Our target is molybdenum cofactor guanylyltransferase from Gammaproteobacteria, an enzyme that attaches a guanine nucleotide to the molybdenum cofactor. The site is an exposed β-strand, together with the helices and loops around it.

Here is the target's sequence: MTAVILAGGMGRRMGGKDKGLVELKGRPLVAHVIEAIEPQVSHLLINANRNQPAYARFGHPVLSDELEGFQGPLAGILAAMKKAPTPLLLVVPCDVPRPPADLGARLWRAMADADAEIAVAHDGDRLQPVHALITTALSGDLASYLGSGKRKIDHWYAQHRMAVVNFSDRPEAFVNINTLDERNELEGGGQDR

And here is our starting design, a minibinder of 63 residues: MEIEVTLRLDDDDRTVEVPGRVVVSPDGADTLVFDPQSDDDEAAEYIKAGIRVWFERERRRRQ

The structures and binding effects I describe are all model predictions, so experiments might tell a different story.

Every residue I mention with a number above 100 belongs to the target, and the others belong to the binder. At the start, the binder's third strand pairs with the target's strand, through backbone hydrogen bonds from Leu32 to Val164 and from Phe34 to Met162. A loop then passes target Gln159 and Arg161, and the binder's helix runs from target His155 and Asp154 across to His122 and Asp125. Each variant is built on, and compared with, the best design so far, which I call the reference.

We begin with Phe55→Leu + Arg62→Tyr, which is predicted to hinder binding. Both positions are on the binder's helix. In the reference, Phe55 rests against target His122, Val164 and Asn166, while Arg62 only grazes Asn166 and Ser168. The variant cannot be placed reliably on the target, so we have no new contacts to read. Losing the ring is a plausible cause, but either change could contribute, and we keep the starting design.

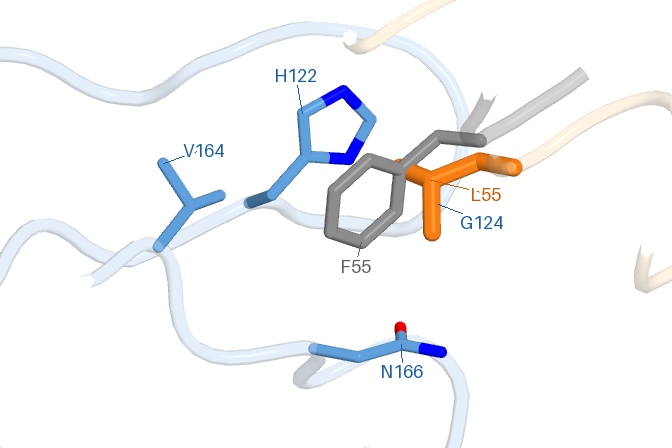
Phe55→Leu is shown beside target His122, Gly124, Val164 and Asn166, with the old side chain gray, the new one orange and the target's residues blue. Throughout, dashed lines are the polar contacts of just the one model drawn; a bond that most other predictions lack is treated as absent in the text.

With Asp30→Thr, the modelled complex appears more stable than the reference. On the third strand, Asp30 brushes target Val164 and Asn166, and the threonine makes no lasting contact. The gains come on the second strand, where Val23 now meets target Asp113 and Ala114, and Ser25 hydrogen-bonds to Asp113. Threonine's branched side chain suits β-strands, so it may act indirectly by settling the sheet. This variant becomes the reference.

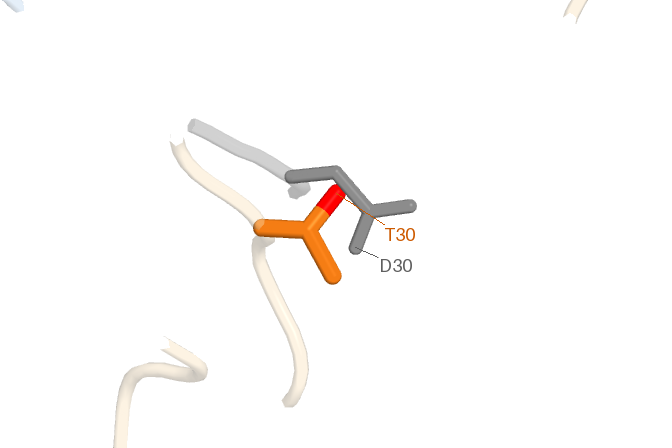
Asp30→Thr is shown with no target residue near enough to draw.

Predicted binding strength for Ile47→Lys + Phe55→Asn is far lower than for the reference. Ile47, on the helix, lightly touches target Ala158 and Met162, and Phe55 covers the patch around His122. Again, no trustworthy arrangement of the complex emerges. Making two hydrophobic side chains polar probably spoils this face of the helix, though we cannot divide the blame.

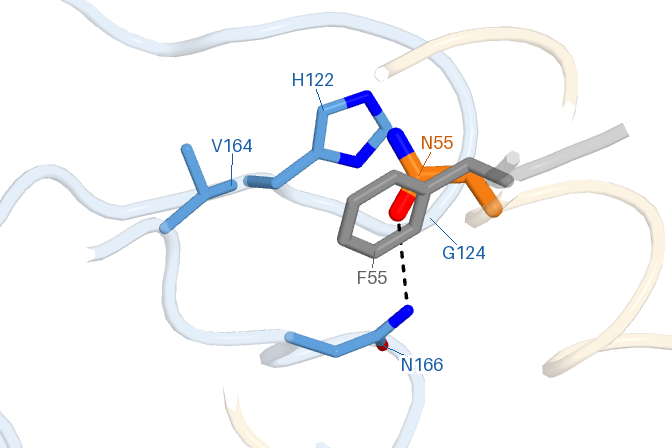
Phe55→Asn is shown with target His122, Gly124, Val164 and Asn166.

For this binder, Phe34→Leu is expected to hinder binding. Leucine keeps the strand's backbone bond to target Met162 but loses the ring's contact with Val164, and binder Ser25 lets go of Asp113. In this setting, the smaller side chain seems to give up packing with nothing in return.

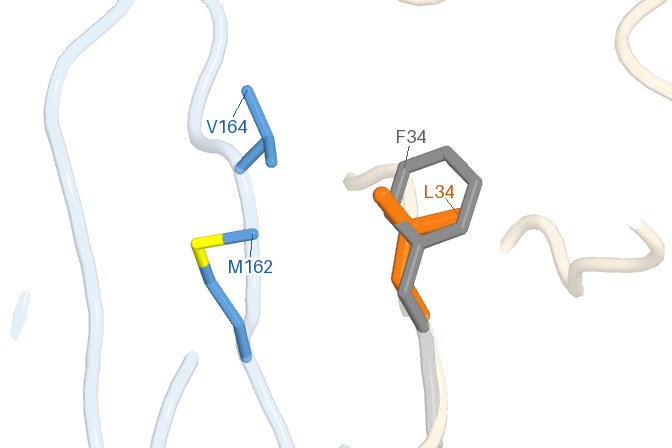
Phe34→Leu is shown beside target Met162 and Val164.

Carrying Ser25→Tyr + Lys48→Met, the complex is predicted to be more stable than the reference. Tyr25 keeps the hydrogen bond to target Asp113 and adds packing against Arg109 and Asp113. On the helix, Met48 still lies against target Asp154, without lysine's salt bridge. Binder Thr30 gains hydrogen bonds to Asn166, extending the strand pairing, and Pro36 reaches Gln159. Meanwhile, Val23 leaves Asp113 and Ala114, and Phe34 leaves Val164. The gains apparently outweigh the losses, and we carry both changes forward.

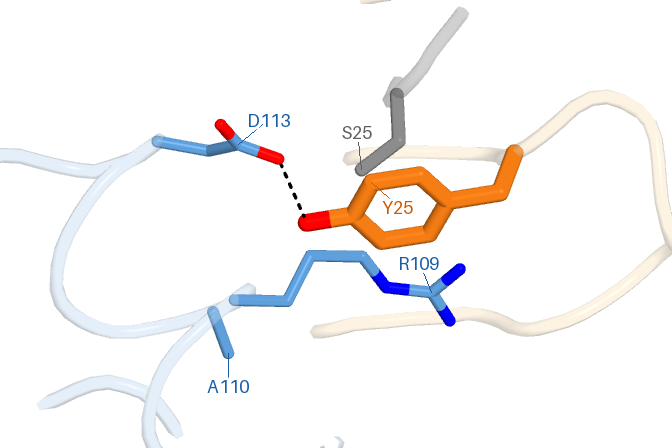
Ser25→Tyr is shown with target Arg109, Ala110 and Asp113.

Computed binding for Leu32→Phe + Phe55→Gln is much weaker than for the reference. Position 32 keeps its backbone bond to target Val164. Gln55 hydrogen-bonds to His122 and Asn166, but of the ring's packing partners it retains only His122. Binder Thr30 also loses a hydrogen bond to Asn166. Polar bonds may be poor payment for a broad aromatic surface, although the bulkier residue at 32 could share the cost.

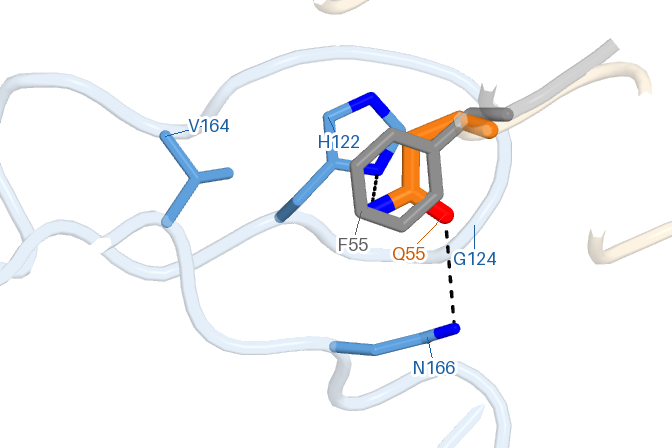
Phe55→Gln is shown among target His122, Gly124, Val164 and Asn166.

Ala29→Leu is predicted to hinder binding. On the third strand, alanine just skims target Arg109, whereas leucine reaches Asp169. That contact comes with losses nearby: binder Asp27's salt bridge to Arg109, Tyr25's packing with Asp113 and Thr31's with Ala110. I would infer that the extra bulk nudges this corner away from the target's helix.

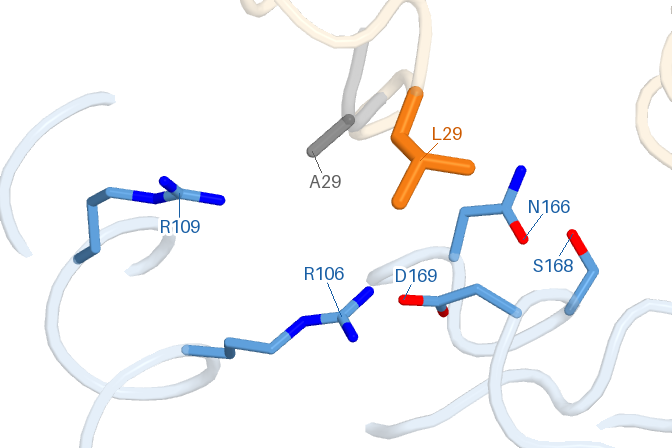
Ala29→Leu is shown with target Arg106, Arg109, Asn166, Ser168 and Asp169.

With Met48→Lys, the modelled complex appears far less stable than the reference. This reversal isolates position 48, and it supports methionine when Tyr25 is present. Notice that the salt bridge to target Asp154 returns, and binder Asp39 gains another with Lys150. However, Pro36's packing and Asp39's backbone hydrogen bond, both with Gln159, disappear, as does Glu45's packing with His155. Exposed salt bridges often earn little, because water already solvates the charges, and the fit of the neighbouring loop may matter more.

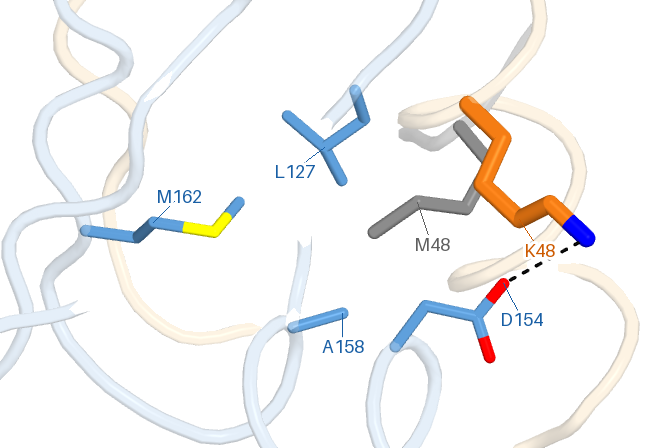
Met48→Lys is shown with target Leu127, Asp154, Ala158 and Met162.

Predicted binding strength for Asp39→Leu falls far below that of the reference. This loop residue still touches target Gln159, but its backbone hydrogen bond to that residue is gone. Aspartate often stabilizes turns and helix starts, so it may hold the loop in a shape that leucine does not.

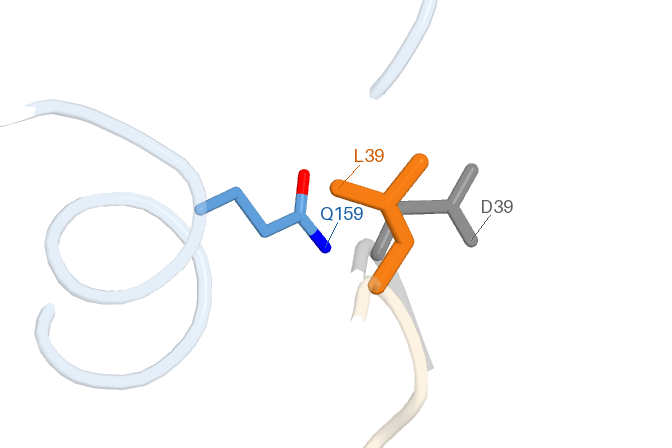
Asp39→Leu is shown beside target Gln159.

For this binder, Leu32→Phe + Ile47→Ser is expected to hinder binding severely. The backbone bond from position 32 to target Val164 survives. Ile47, however, sits against Ala158 in the current reference, and serine hardly reaches it. Binder Phe34 picks up Ala158 and Met162, while Pro36 loses Arg161. Reduced hydrophobic bulk at 47 is a reasonable explanation, but Phe32 has now appeared in two poor variants and remains a suspect.

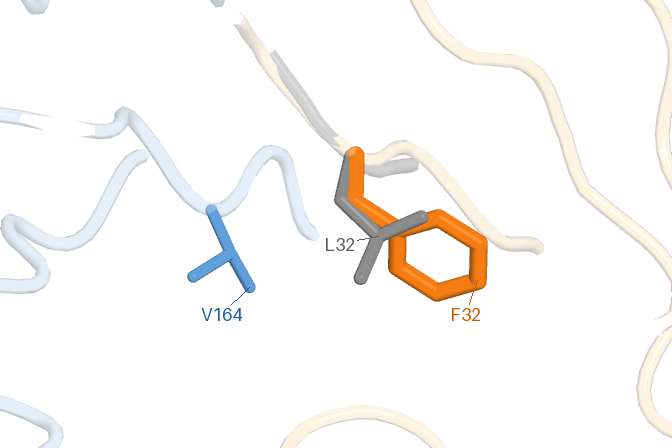
Leu32→Phe is shown beside target Val164.

Carrying Ala29→Asn + Phe55→Gln, the computed complex looks much less stable than the reference. Asn29 trades a faint touch on target Arg109 for equally faint ones on Arg106 and Asp169. Gln55 contacts and hydrogen-bonds to His122 but abandons Val164 and Asn166. As with leucine at 29, binder Asp27's salt bridge and Tyr25's packing with Asp113 vanish, so both changes may do harm.

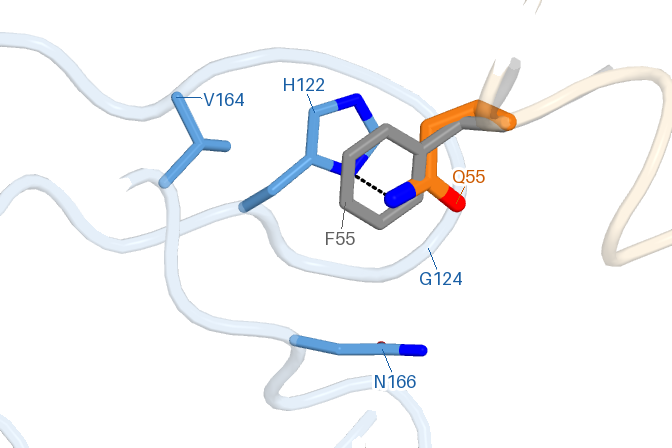
Phe55→Gln is shown with target His122, Gly124, Val164 and Asn166.

Modelled binding strength for Ala44→Leu + Phe55→Leu seems lower than for the reference. On the helix, Leu44 adds target Asp154 to alanine's contact with His155. Leu55 keeps His122 and Asn166 but misses Val164. Hydrogen bonds from binder Tyr25 to Asp113 and from Thr30 to Asn166 also go, which suggests that the disturbance spreads to the sheet.

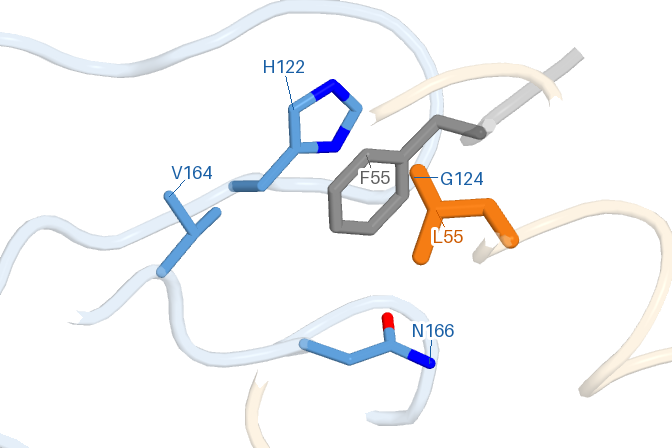
Phe55→Leu is shown among target His122, Gly124, Val164 and Asn166.

On its own, Phe55→Leu is predicted to hinder binding greatly. Leucine now lies against target His122 and Arg126, away from Val164 and Asn166, and at the helix's other end Asp41 loses its hold on His155. With this position isolated, we can infer that hydrophobicity alone is insufficient, and that the ring's size and flatness matter. The milder loss in the previous variant hints that Leu44 cushions the change.

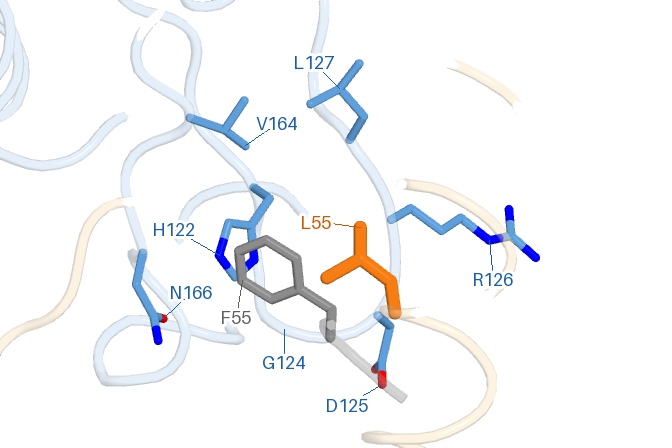
Phe55→Leu is shown with target residues including His122, Arg126, Val164 and Asn166.

With Ala44→Trp + Ile51→Leu, the modelled complex appears far less stable than the reference. Trp44 keeps target His155 and adds Asp154, and Leu51 meets Val164 just as isoleucine does. Yet binder Asp39 loses its backbone bond to Gln159, Glu45 its packing with His155, and Ile47 its contact with Ala158. The large indole may wedge the helix outward, though the altered branching at 51 could also matter.

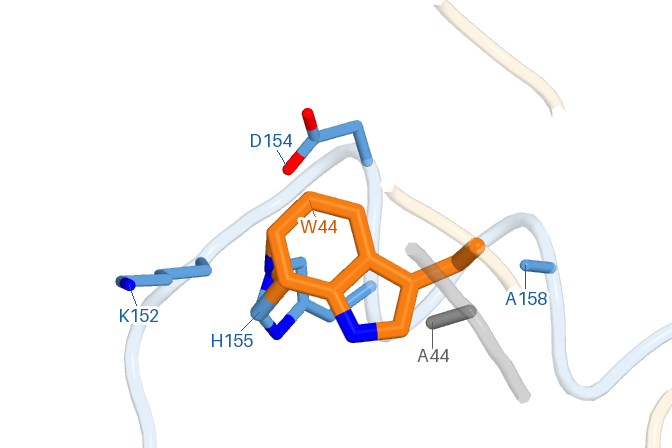
Ala44→Trp is shown with target Lys152, Asp154, His155 and Ala158.

Expected binding for Asp39→Tyr + Asp41→Leu is much weaker than for the reference. Tyr39 exchanges the contacts with target Gln159 for a hydrogen bond to the backbone of Ala158. Asp41 both touches and hydrogen-bonds to His155, while leucine finds no steady partner. This junction of loop and helix seems to prefer short polar side chains, although only position 39 has been tested alone.

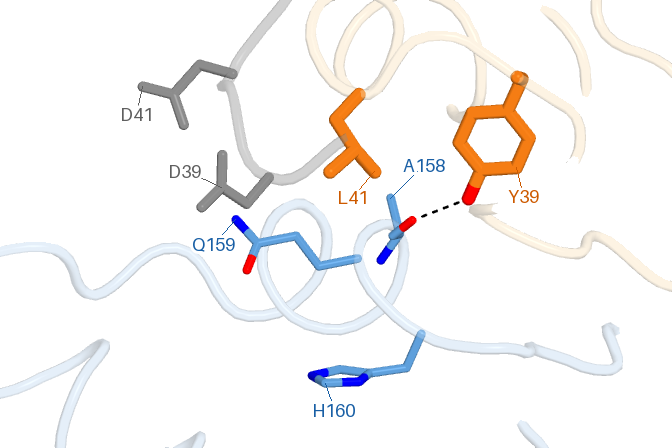
Asp39→Tyr + Asp41→Leu is shown near target Ala158, Gln159 and His160, with the old binder laid onto the new pose.

For this binder, Phe34→Leu + Gly50→Ala is predicted to help binding. Leu34 keeps the backbone bond to target Met162, and neither residue at 50 makes steady contact with the target. Target Arg161 simply swaps binder Pro36 for Val33 as a packing partner, so the contacts explain little. Why does leucine fare differently this time? Alanine favors a helix more than glycine does and may steady the binder. Also, Phe34 no longer touches Val164 in this reference, so there may be less to lose. We cannot separate these possibilities, and both changes are kept.

That variant is our best design, predicted to bind far better than the start. It carries Ser25→Tyr + Asp30→Thr + Phe34→Leu + Lys48→Met + Gly50→Ala.

Here is its sequence: MEIEVTLRLDDDDRTVEVPGRVVVYPDGATTLVLDPQSDDDEAAEYIMAAIRVWFERERRRRQ

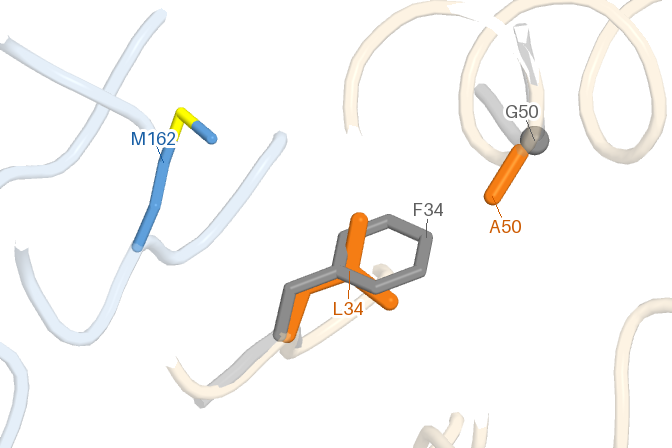
Phe34→Leu + Gly50→Ala is shown with target Met162.



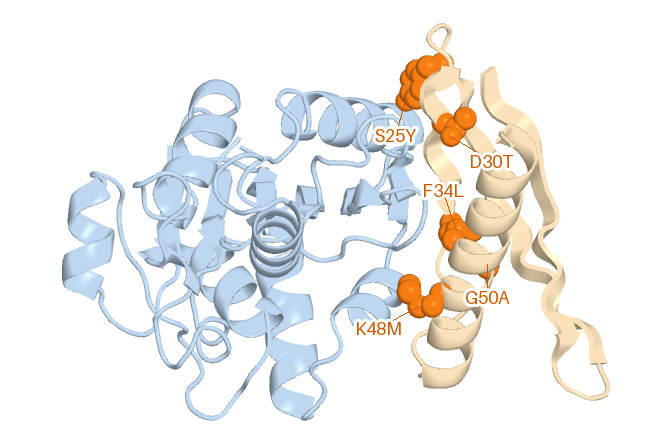
The whole final complex is shown with the target pale blue, the binder pale orange and the side chains that differ from the start as orange spheres.

So what does this target want? The predictions favor a strand that pairs binder positions 30, 32 and 34 with target Asn166, Val164 and Met162, with threonine preferred to aspartate at 30. Along the helix, they favor phenylalanine at 55 over His122, Val164 and Asn166, and uncharged methionine at 48 beside Asp154. In the loop, they favor aspartate at 39, next to Gln159. Less certainly, because the changes come in pairs, they support tyrosine at 25 against Arg109 and Asp113, aspartate at 41 for His155, isoleucines at 47 and 51, and leucine at 34 together with alanine at 50.

They argue against replacing the ring at 55 with leucine or an amide, putting a large hydrophobic residue at 39, or enlarging position 29, and they cast doubt on aromatic bulk at 32 and 44. A new salt bridge or hydrogen bond deserves caution too, since several variants here gain one and are still predicted to bind far more weakly.